Client: What is the starting design, and how does it sit on its target?

Consultant: It is a 63-residue minibinder against protease synthase and sporulation negative regulatory protein PAI 1, from Betaproteobacteria. The structures are models, so every effect on binding is a prediction, not a measurement.

Client: These are the sequences.

Target: MNHSLVSRPATAADAQNLAALAIQVWLHTYATSGIRQDISAYVLSAFTPDKFTTLINDPRYQLLITEINQHLVAYAQIDFASEDQPEFGSVELQTLYVQEAFTGQGLGSKLLAYCEEIIADRTYWLSSNSNNHRAIAFYARQGFVQHGVTYFEFGGNQYENKVLVKA

Starting binder: MLEVYLIAREILAEDPELDKLVKSIFIRKDDDSDEDEETYFVRVYFKDEDGNKFNILFYIVLS

Predicted structure:
């Protein structure tokens, strides 16, 4: 059977599928010891069709998706007015998610290249949890350089993210 | 970097009204550091109850 691969901007019609994909990838990545009430409360409130519709309609953000045979398998989310690391500019890659079943096929690289066509010559940055070794290795291969770390606290625990920058 | 973060939290704890507003703490090593004294740039980001954002920059020196 022939396969079509299409990458394109998200539209409001994609919002429900985006919410489902975001929940799936987040849980696979971070809920590795099962699901607790705080985890389920977070993902069900953070990833909703209404929140994705708002992001898709907001010119501050760009959401890009990848479909294979018209099924959503990956998305990226760019914030062009981020205030979280002003030293590294306002362009933040907030999300680059690939469904686990489709990892290892270069989809992350292709979707990142698409993001970079839109970002053009601007410096951009991201933060990735220090324990997400696969993501950090991927970004190192894509030419990101660590410029520091960020710490934040949630639920009485401190978390460390690496701040990665590509000029 | 954990050691520098913990020192920063101790400094912030001296002003509880400010400490409660901490959103995140960015840390990087100053590239001009030598091996006998390591200087770290520390920027603390705050968000108040009204959603206003600000930050404070300071350095921590480890020797």
């Amino acid at each position: 059977m022939n396969h079509s691969l299409v990458s394109r901007p998200a539209t409001a019609a994609d919002a429900q599928n985006l919410a489902a994909l975001a929940i799936q990838v987040w849980l696979h990545t971070y809920a590795t010891s099962g699901i607790r009430q705080d985890i389920s409360a977070y993902v069900l409130s953070a990833f909703t069709p209404d929140k994705f519709t708002t992001l898709i309609n907001d010119p501050r953000y760009q959401l890009l998706i990848t479909e294979i045979n018209q099924h959503l398998v990956a998305y990226a989310q760019i914030d062009f007015a981020s205030e979280d690391q002003p030293e590294f500019g306002s362009v933040e890659l907030q999300t680059l998610y690939v469904q686990e079943a489709f990892t290892g096929q270069g989809l992350g690289s292709k979707l990142l290249a698409y993001c970079e066509e839109i970002i053009a010559d601007r410096t951009y940055w991201l933060s990735s949890n220090s324990n997400n070794h696969r993501a950090i290795a991927f970004y190192a291969r894509q030419g990101f350089v660590q410029h520091g770390v960020t710490y934040f606290e949630f639920g009485g625990n401190q978390y460390e993210n690496k701040v990665l920058v590509k000029a | 970097m954990l050691e520098v973060y913990l020192i920063a939290r101790e400094i912030l704890a001296e002003d509880p009204e400010l400490d409660k507003l901490v959103k995140s703490i960015f840390i990087r090593k100053d590239d001009d550091s030598d091996e006998d004294e390591e200087t770290y740039f520390v920027r603390v980001y705050f968000k108040d109850e009204d959603g206003n954002k600000f930050n404070i920059l300071f350095y921590i020196v480890l020797s």

Consultant: The binder's first strand pairs with a target strand, with I25 and I27 making backbone hydrogen bonds to target Y151 and V149. At the binder's N-terminal end, M1, L2 and Y5 gather around Y151, and Y5 also hydrogen-bonds to target E153. Binder F26 lies against target Q85, F88, G148, V149 and V163. Along the target's acidic loop, binder K23, R28 and K53 form salt bridges with D84, E87 and E83 respectively, while binder Y45 rests on P86.

Client: What do M1I and I25M do to the binder?

Consultant: The design is predicted to bind more weakly than the start. M1 lay against target V149 and Y151, and I25 paired with Y151, but the variant has no reliable placement. Swapping flexible methionine and branched isoleucine could disturb either site.

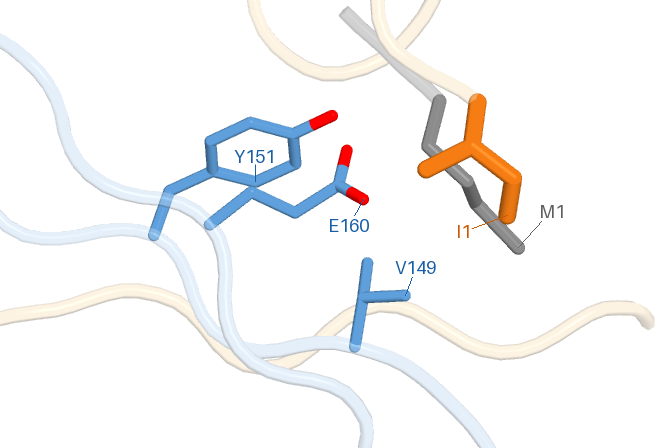
M1I near target V149, Y151 and E160, with the old side chain gray, the new one orange and target residues blue. These views use one predicted model apiece and draw its polar contacts as dashes; the text follows the consensus of the predictions, so the two can differ.

Client: And F26I with R28N, both in the first strand?

Consultant: Computed binding goes down, and the model cannot settle on a position for the binder. The pair removes a broad ring and the charge that met target E87, so either loss could matter.

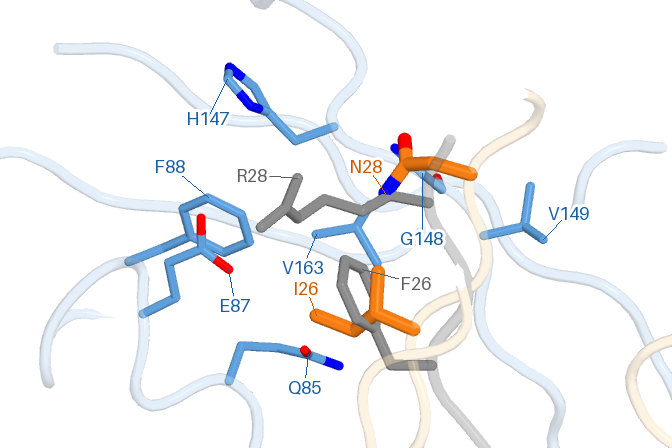
F26I and R28N with target Q85, E87, F88 and V149.

Client: How about L2I in the first helix and R43D in the second strand?

Consultant: Predicted binding is about the same. I2 keeps the backbone hydrogen bond to target Y151 and adds side-chain contact with it. R43 only grazed target E87, and D43 makes no lasting contact. The start remains the best design so far.

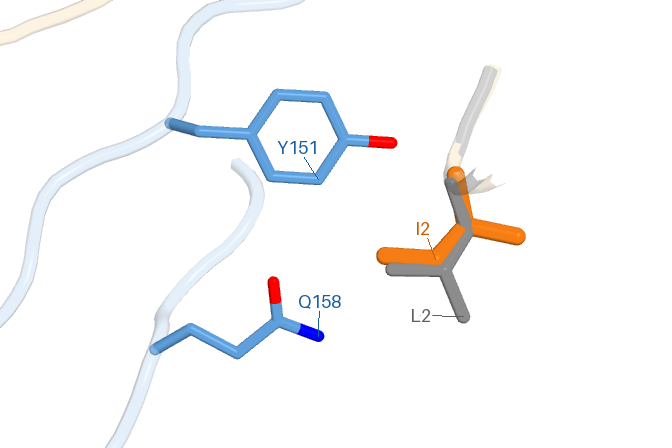
L2I beside target Y151 and Q158.

Client: What happens with R9L and S24M?

Consultant: That makes a poorer predicted binder, with an uncertain placement. Binder R9 only brushed target E153, and S24 brushed T150, Y151 and F152. Losing such light contacts doesn't explain the result.

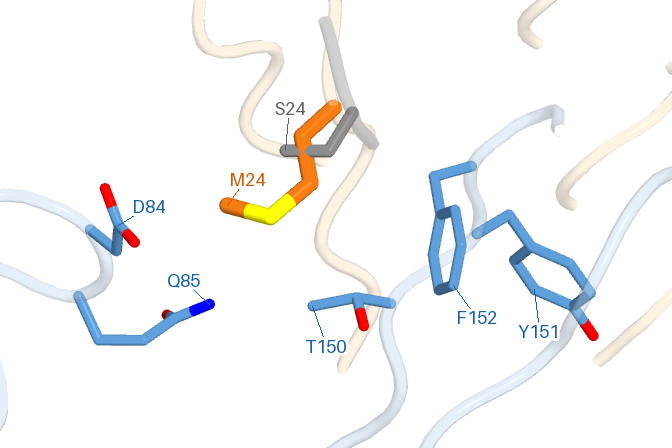
S24M with target D84, T150, Y151 and F152.

Client: And R9F together with I27D?

Consultant: Computed binding drops sharply, and no dependable arrangement emerges. I27 paired with target V149 and lay against Y151. Aspartate puts a charge at that nonpolar contact and favors strands less, a plausible cause, though R9F may contribute.

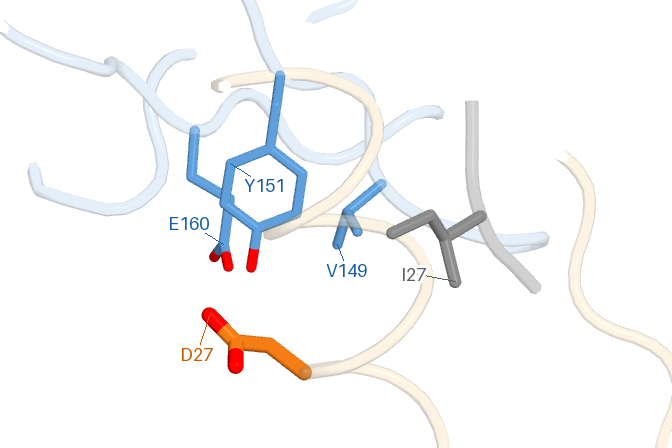
I27D, laid onto the earlier design's pose, near target V149, Y151 and E160.

Client: What about Y5F and R28K?

Consultant: Predicted binding hardly moves, so neither is kept. Without its hydroxyl, F5 loses the hydrogen bond to target E153 but lies against Y151, E153 and Q158. K28 gives up the E87 salt bridge and rests on target H147. Binder R9 gains a bridge to E153, perhaps offsetting the losses.

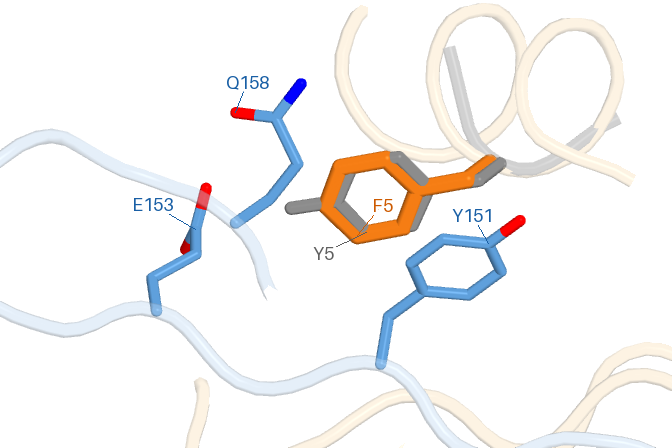
Y5F with target Y151, E153 and Q158.

Client: How do L2F, F26Y and Y45F fare together?

Consultant: This design is predicted to bind more tightly and becomes the best design so far. F2 adds ring contact with target Y151. Y26 no longer touches F88 or V149 but hydrogen-bonds to the backbone of target H147, probably through its new hydroxyl. F45 reaches target D84 as well as P86. Binder R43 also meets P86, while K53 loses its salt bridge. All three replacements carry forward, and none can be credited alone.

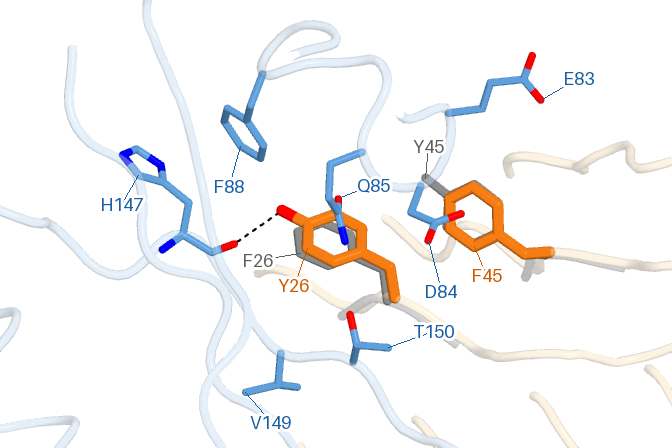
F26Y and Y45F with target D84, Q85, F88 and H147.

Client: From there, what does Y26I do by itself?

Consultant: It is a far poorer predicted binder, and its position on the target is unresolved. Y26 covered target Q85, G148 and V163 and bonded to H147. Isoleucine is shorter and has no hydroxyl, which suggests that a nonpolar side chain alone is not enough.

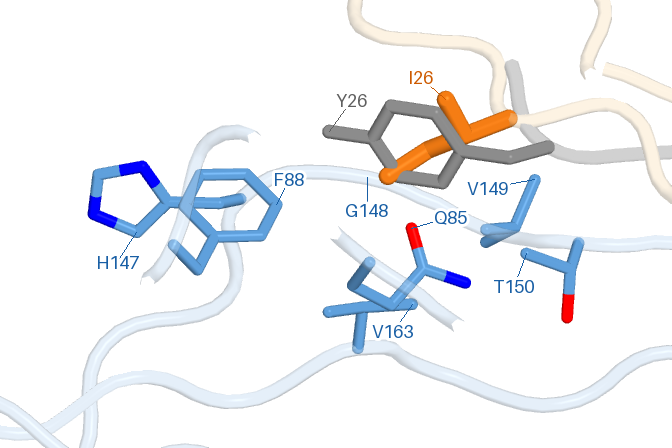
Y26I with target Q85, H147, G148 and V163.

Client: And I7E, in the first helix?

Consultant: Computed binding goes up, making this the best design so far. Neither residue has a persistent contact with the target, so the interface doesn't explain the gain. Glutamate might suit the binder's own helix or surface better, but that is conjecture.

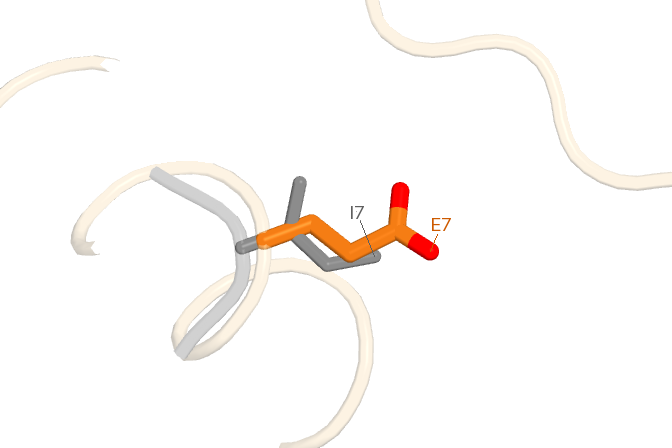
I7E, with no target residue close enough to be drawn.

Client: What about S24M paired with L57D in the third strand?

Consultant: The result is a better predicted binder, and both join the best design so far. Where serine skimmed the surface, the longer M24 settles against target D84 and T150. Binder Y26 gains T150, K53 regains its bridge to E83, and R43 leaves P86. Position 57 stays clear of the target, though I7E shows that such sites can matter. S24M fared differently alongside R9L, so that loss may reflect R9L or the earlier sequence.

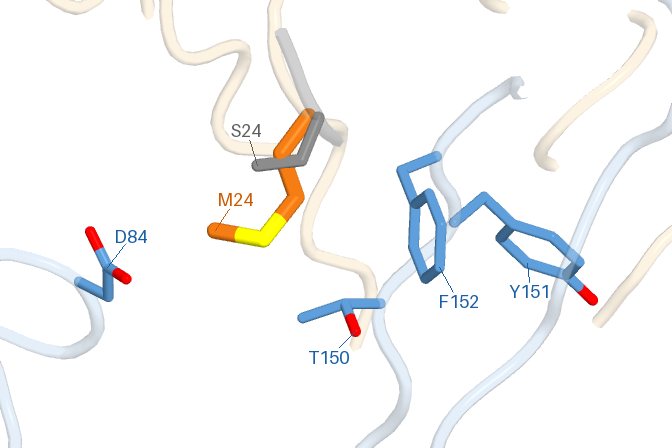
S24M with target D84, T150, Y151 and F152.

Client: What follows from M1F, F2E and I25L?

Consultant: Computed binding goes down relative to the best design so far. F1 touches the same target residues as methionine, and L25 keeps the strand pairing. E2 retains the backbone bond to target Y151 but trades ring contact with Y151 and Q158 for a hydrogen bond to Q158. That lost packing is the most visible suspect, though it isn't isolated.

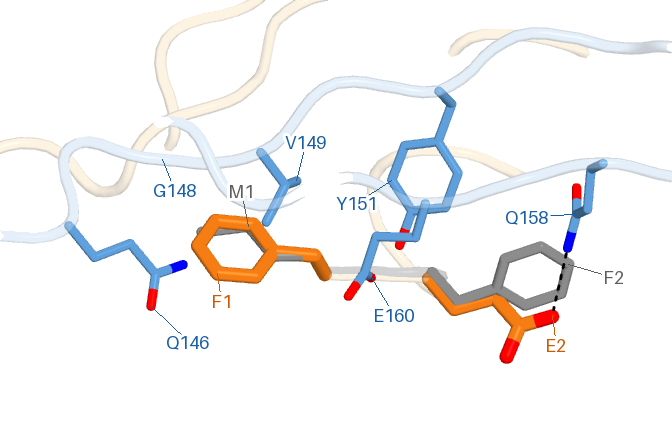
M1F and F2E with target V149, Y151 and Q158.

Client: Suppose three positions revert, with M24S, Y26F and F45Y?

Consultant: The design is predicted to bind more weakly. S24 only skims the target again. F26 regains target F88 but loses T150 and the H147 hydrogen bond, while Y45 bonds to the D84 backbone and leaves P86. Binder K23 and K53 lose their salt bridges, and F2 loses Q158. This supports the three residues as a set.

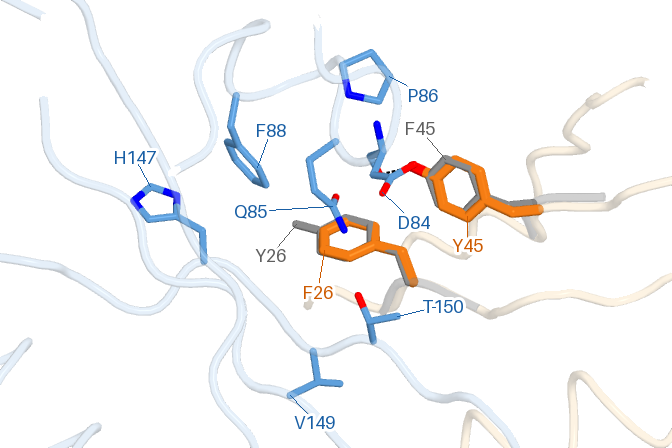
Y26F and F45Y with target D84, P86, F88 and H147.

Client: How does Y26E alone compare?

Consultant: Computed binding falls a long way. E26 touches only target T150, giving up Q85, G148, V163 and the bond to H147. A new salt bridge from binder R43 to target E87 doesn't make up for it. The missing ring probably matters, and a negative charge near the acidic loop may add to the cost.

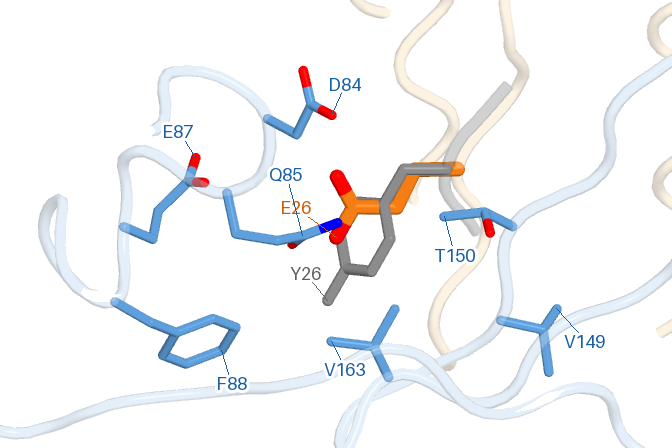
Y26E with target Q85, E87, T150 and V163.

Client: And F2S, K23R and F45R?

Consultant: They give a poorer predicted binder. R23 keeps the salt bridge to target D84, and R45 forms another, but leaves P86. Little S2 hardly reaches Y151, and binder Y5 and K53 lose their polar links to E153 and E83. The added charge pairing seems not to repay these losses.

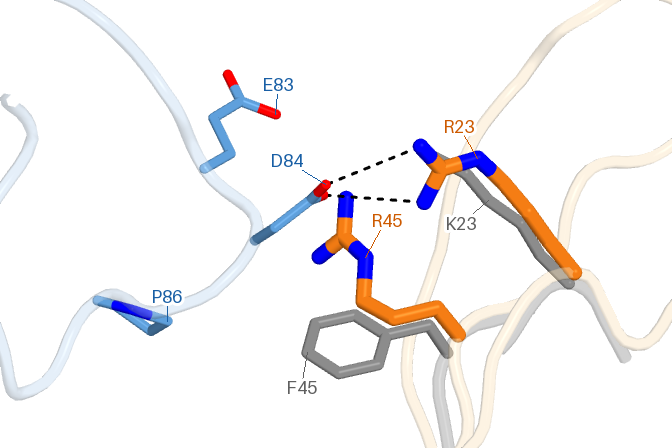
F45R and K23R with target E83, D84 and P86.

Client: What do I27N and F45D do?

Consultant: The design is predicted to bind much more weakly, with no trustworthy placement. Asparagine offers less nonpolar surface for target Y151, and aspartate puts a negative charge where a ring met target D84 and P86. Either could be responsible.

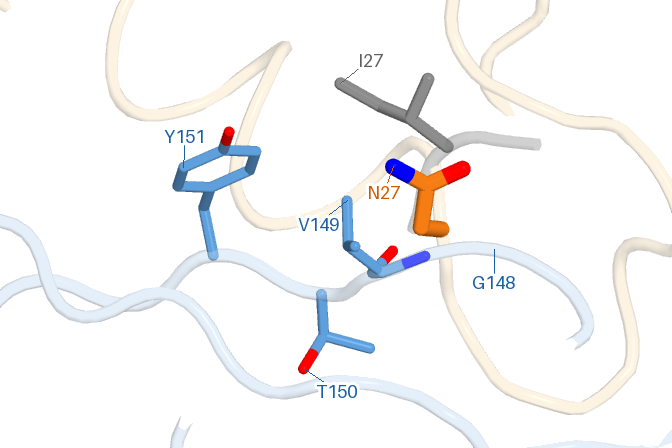
I27N, laid onto the earlier design's pose, near target V149, T150 and Y151.

Client: How about M24I with R28Y?

Consultant: Computed binding goes down steeply. The shorter I24 keeps target T150 but loses D84. Y28 touches and hydrogen-bonds to target E87 but cannot form a salt bridge. Binder K23 and K53 lose their bridges too, and M1 leaves Y151. R28K gave up the E87 bridge with little net effect, so the wider loosening may matter more than that one bond.

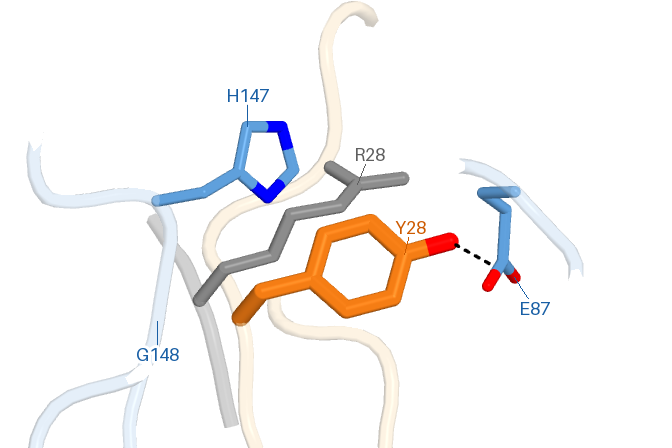
R28Y with target E87, H147 and G148.

Client: And I25V alone?

Consultant: Predicted binding stays about level, and I25 is retained. Valine also suits a strand and keeps the backbone bond to target Y151. Binder Y5 loses its hydrogen bond to E153 and K53 its bridge to E83, suggesting that neither is essential.

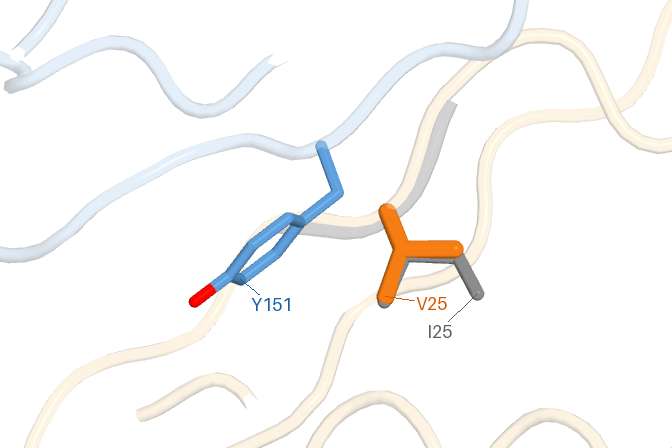
I25V beside target Y151.

Client: What does Y26M do?

Consultant: It makes a much poorer predicted binder. M26 touches only target T150, and binder K23 and K53 lose their salt bridges. Methionine is long and uncharged, yet fares badly like isoleucine and glutamate, which points to a need for a broad, flat ring.

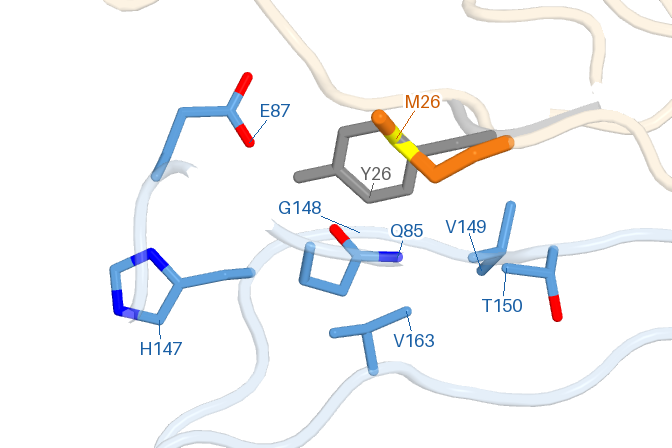
Y26M with target Q85, H147, T150 and V163.

Client: And Y5F combined with I27Q?

Consultant: Computed binding is far lower. F5 again trades its hydrogen bond to target E153 for packing. Q27 keeps the backbone bond to V149 and touches V149 and Y151, so the contacts don't explain so large a drop. Since Y5F was tolerated alongside R28K, suspicion falls on the polar amide at 27.

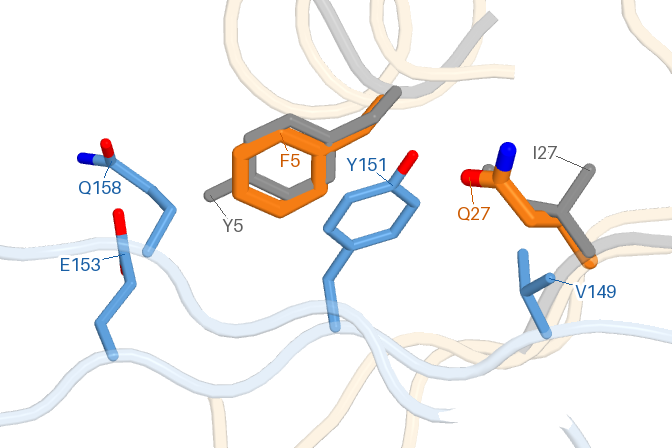
Y5F and I27Q with target V149, Y151, E153 and Q158.

Client: Which design is best overall?

Consultant: The one carrying L2F, I7E, S24M, F26Y, Y45F and L57D. It is predicted to bind far more tightly than the start, with a confidently modeled interface.

Final binder: MFEVYLEAREILAEDPELDKLVKMIYIRKDDDSDEDEETYFVRVFFKDEDGNKFNIDFYIVLS

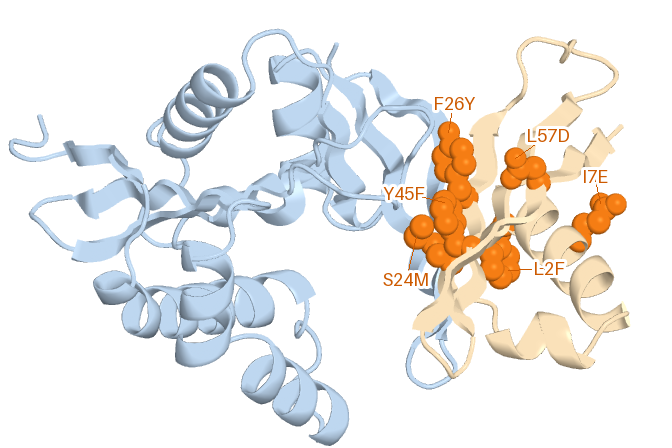
The whole final complex, with the target pale blue, the binder pale orange and side chains that differ from the start as orange spheres.

Client: So what does this target want from a binder?

Consultant: The predictions favor a strand paired with target V149 and Y151 through binder positions 27 and 25. Position 25 accepts isoleucine or valine. At 27 they favor isoleucine, since every design with a polar residue there fares far worse, though always with a second replacement. The clearest preference is an aromatic ring at 26, with tyrosine also reaching the backbone of target H147; avoid isoleucine, methionine and glutamate there.

With less certainty, they favor binder M1 and rings at 2 and 5 around target Y151, methionine at 24 against target D84 and T150, and phenylalanine at 45 over target P86. Positive side chains at binder 23, 28 and 53 complement the acidic loop, but designs that trade ring packing for polar contacts are poorer predicted binders. Away from the interface, the predictions favor glutamate at 7 and are compatible with aspartate at 57.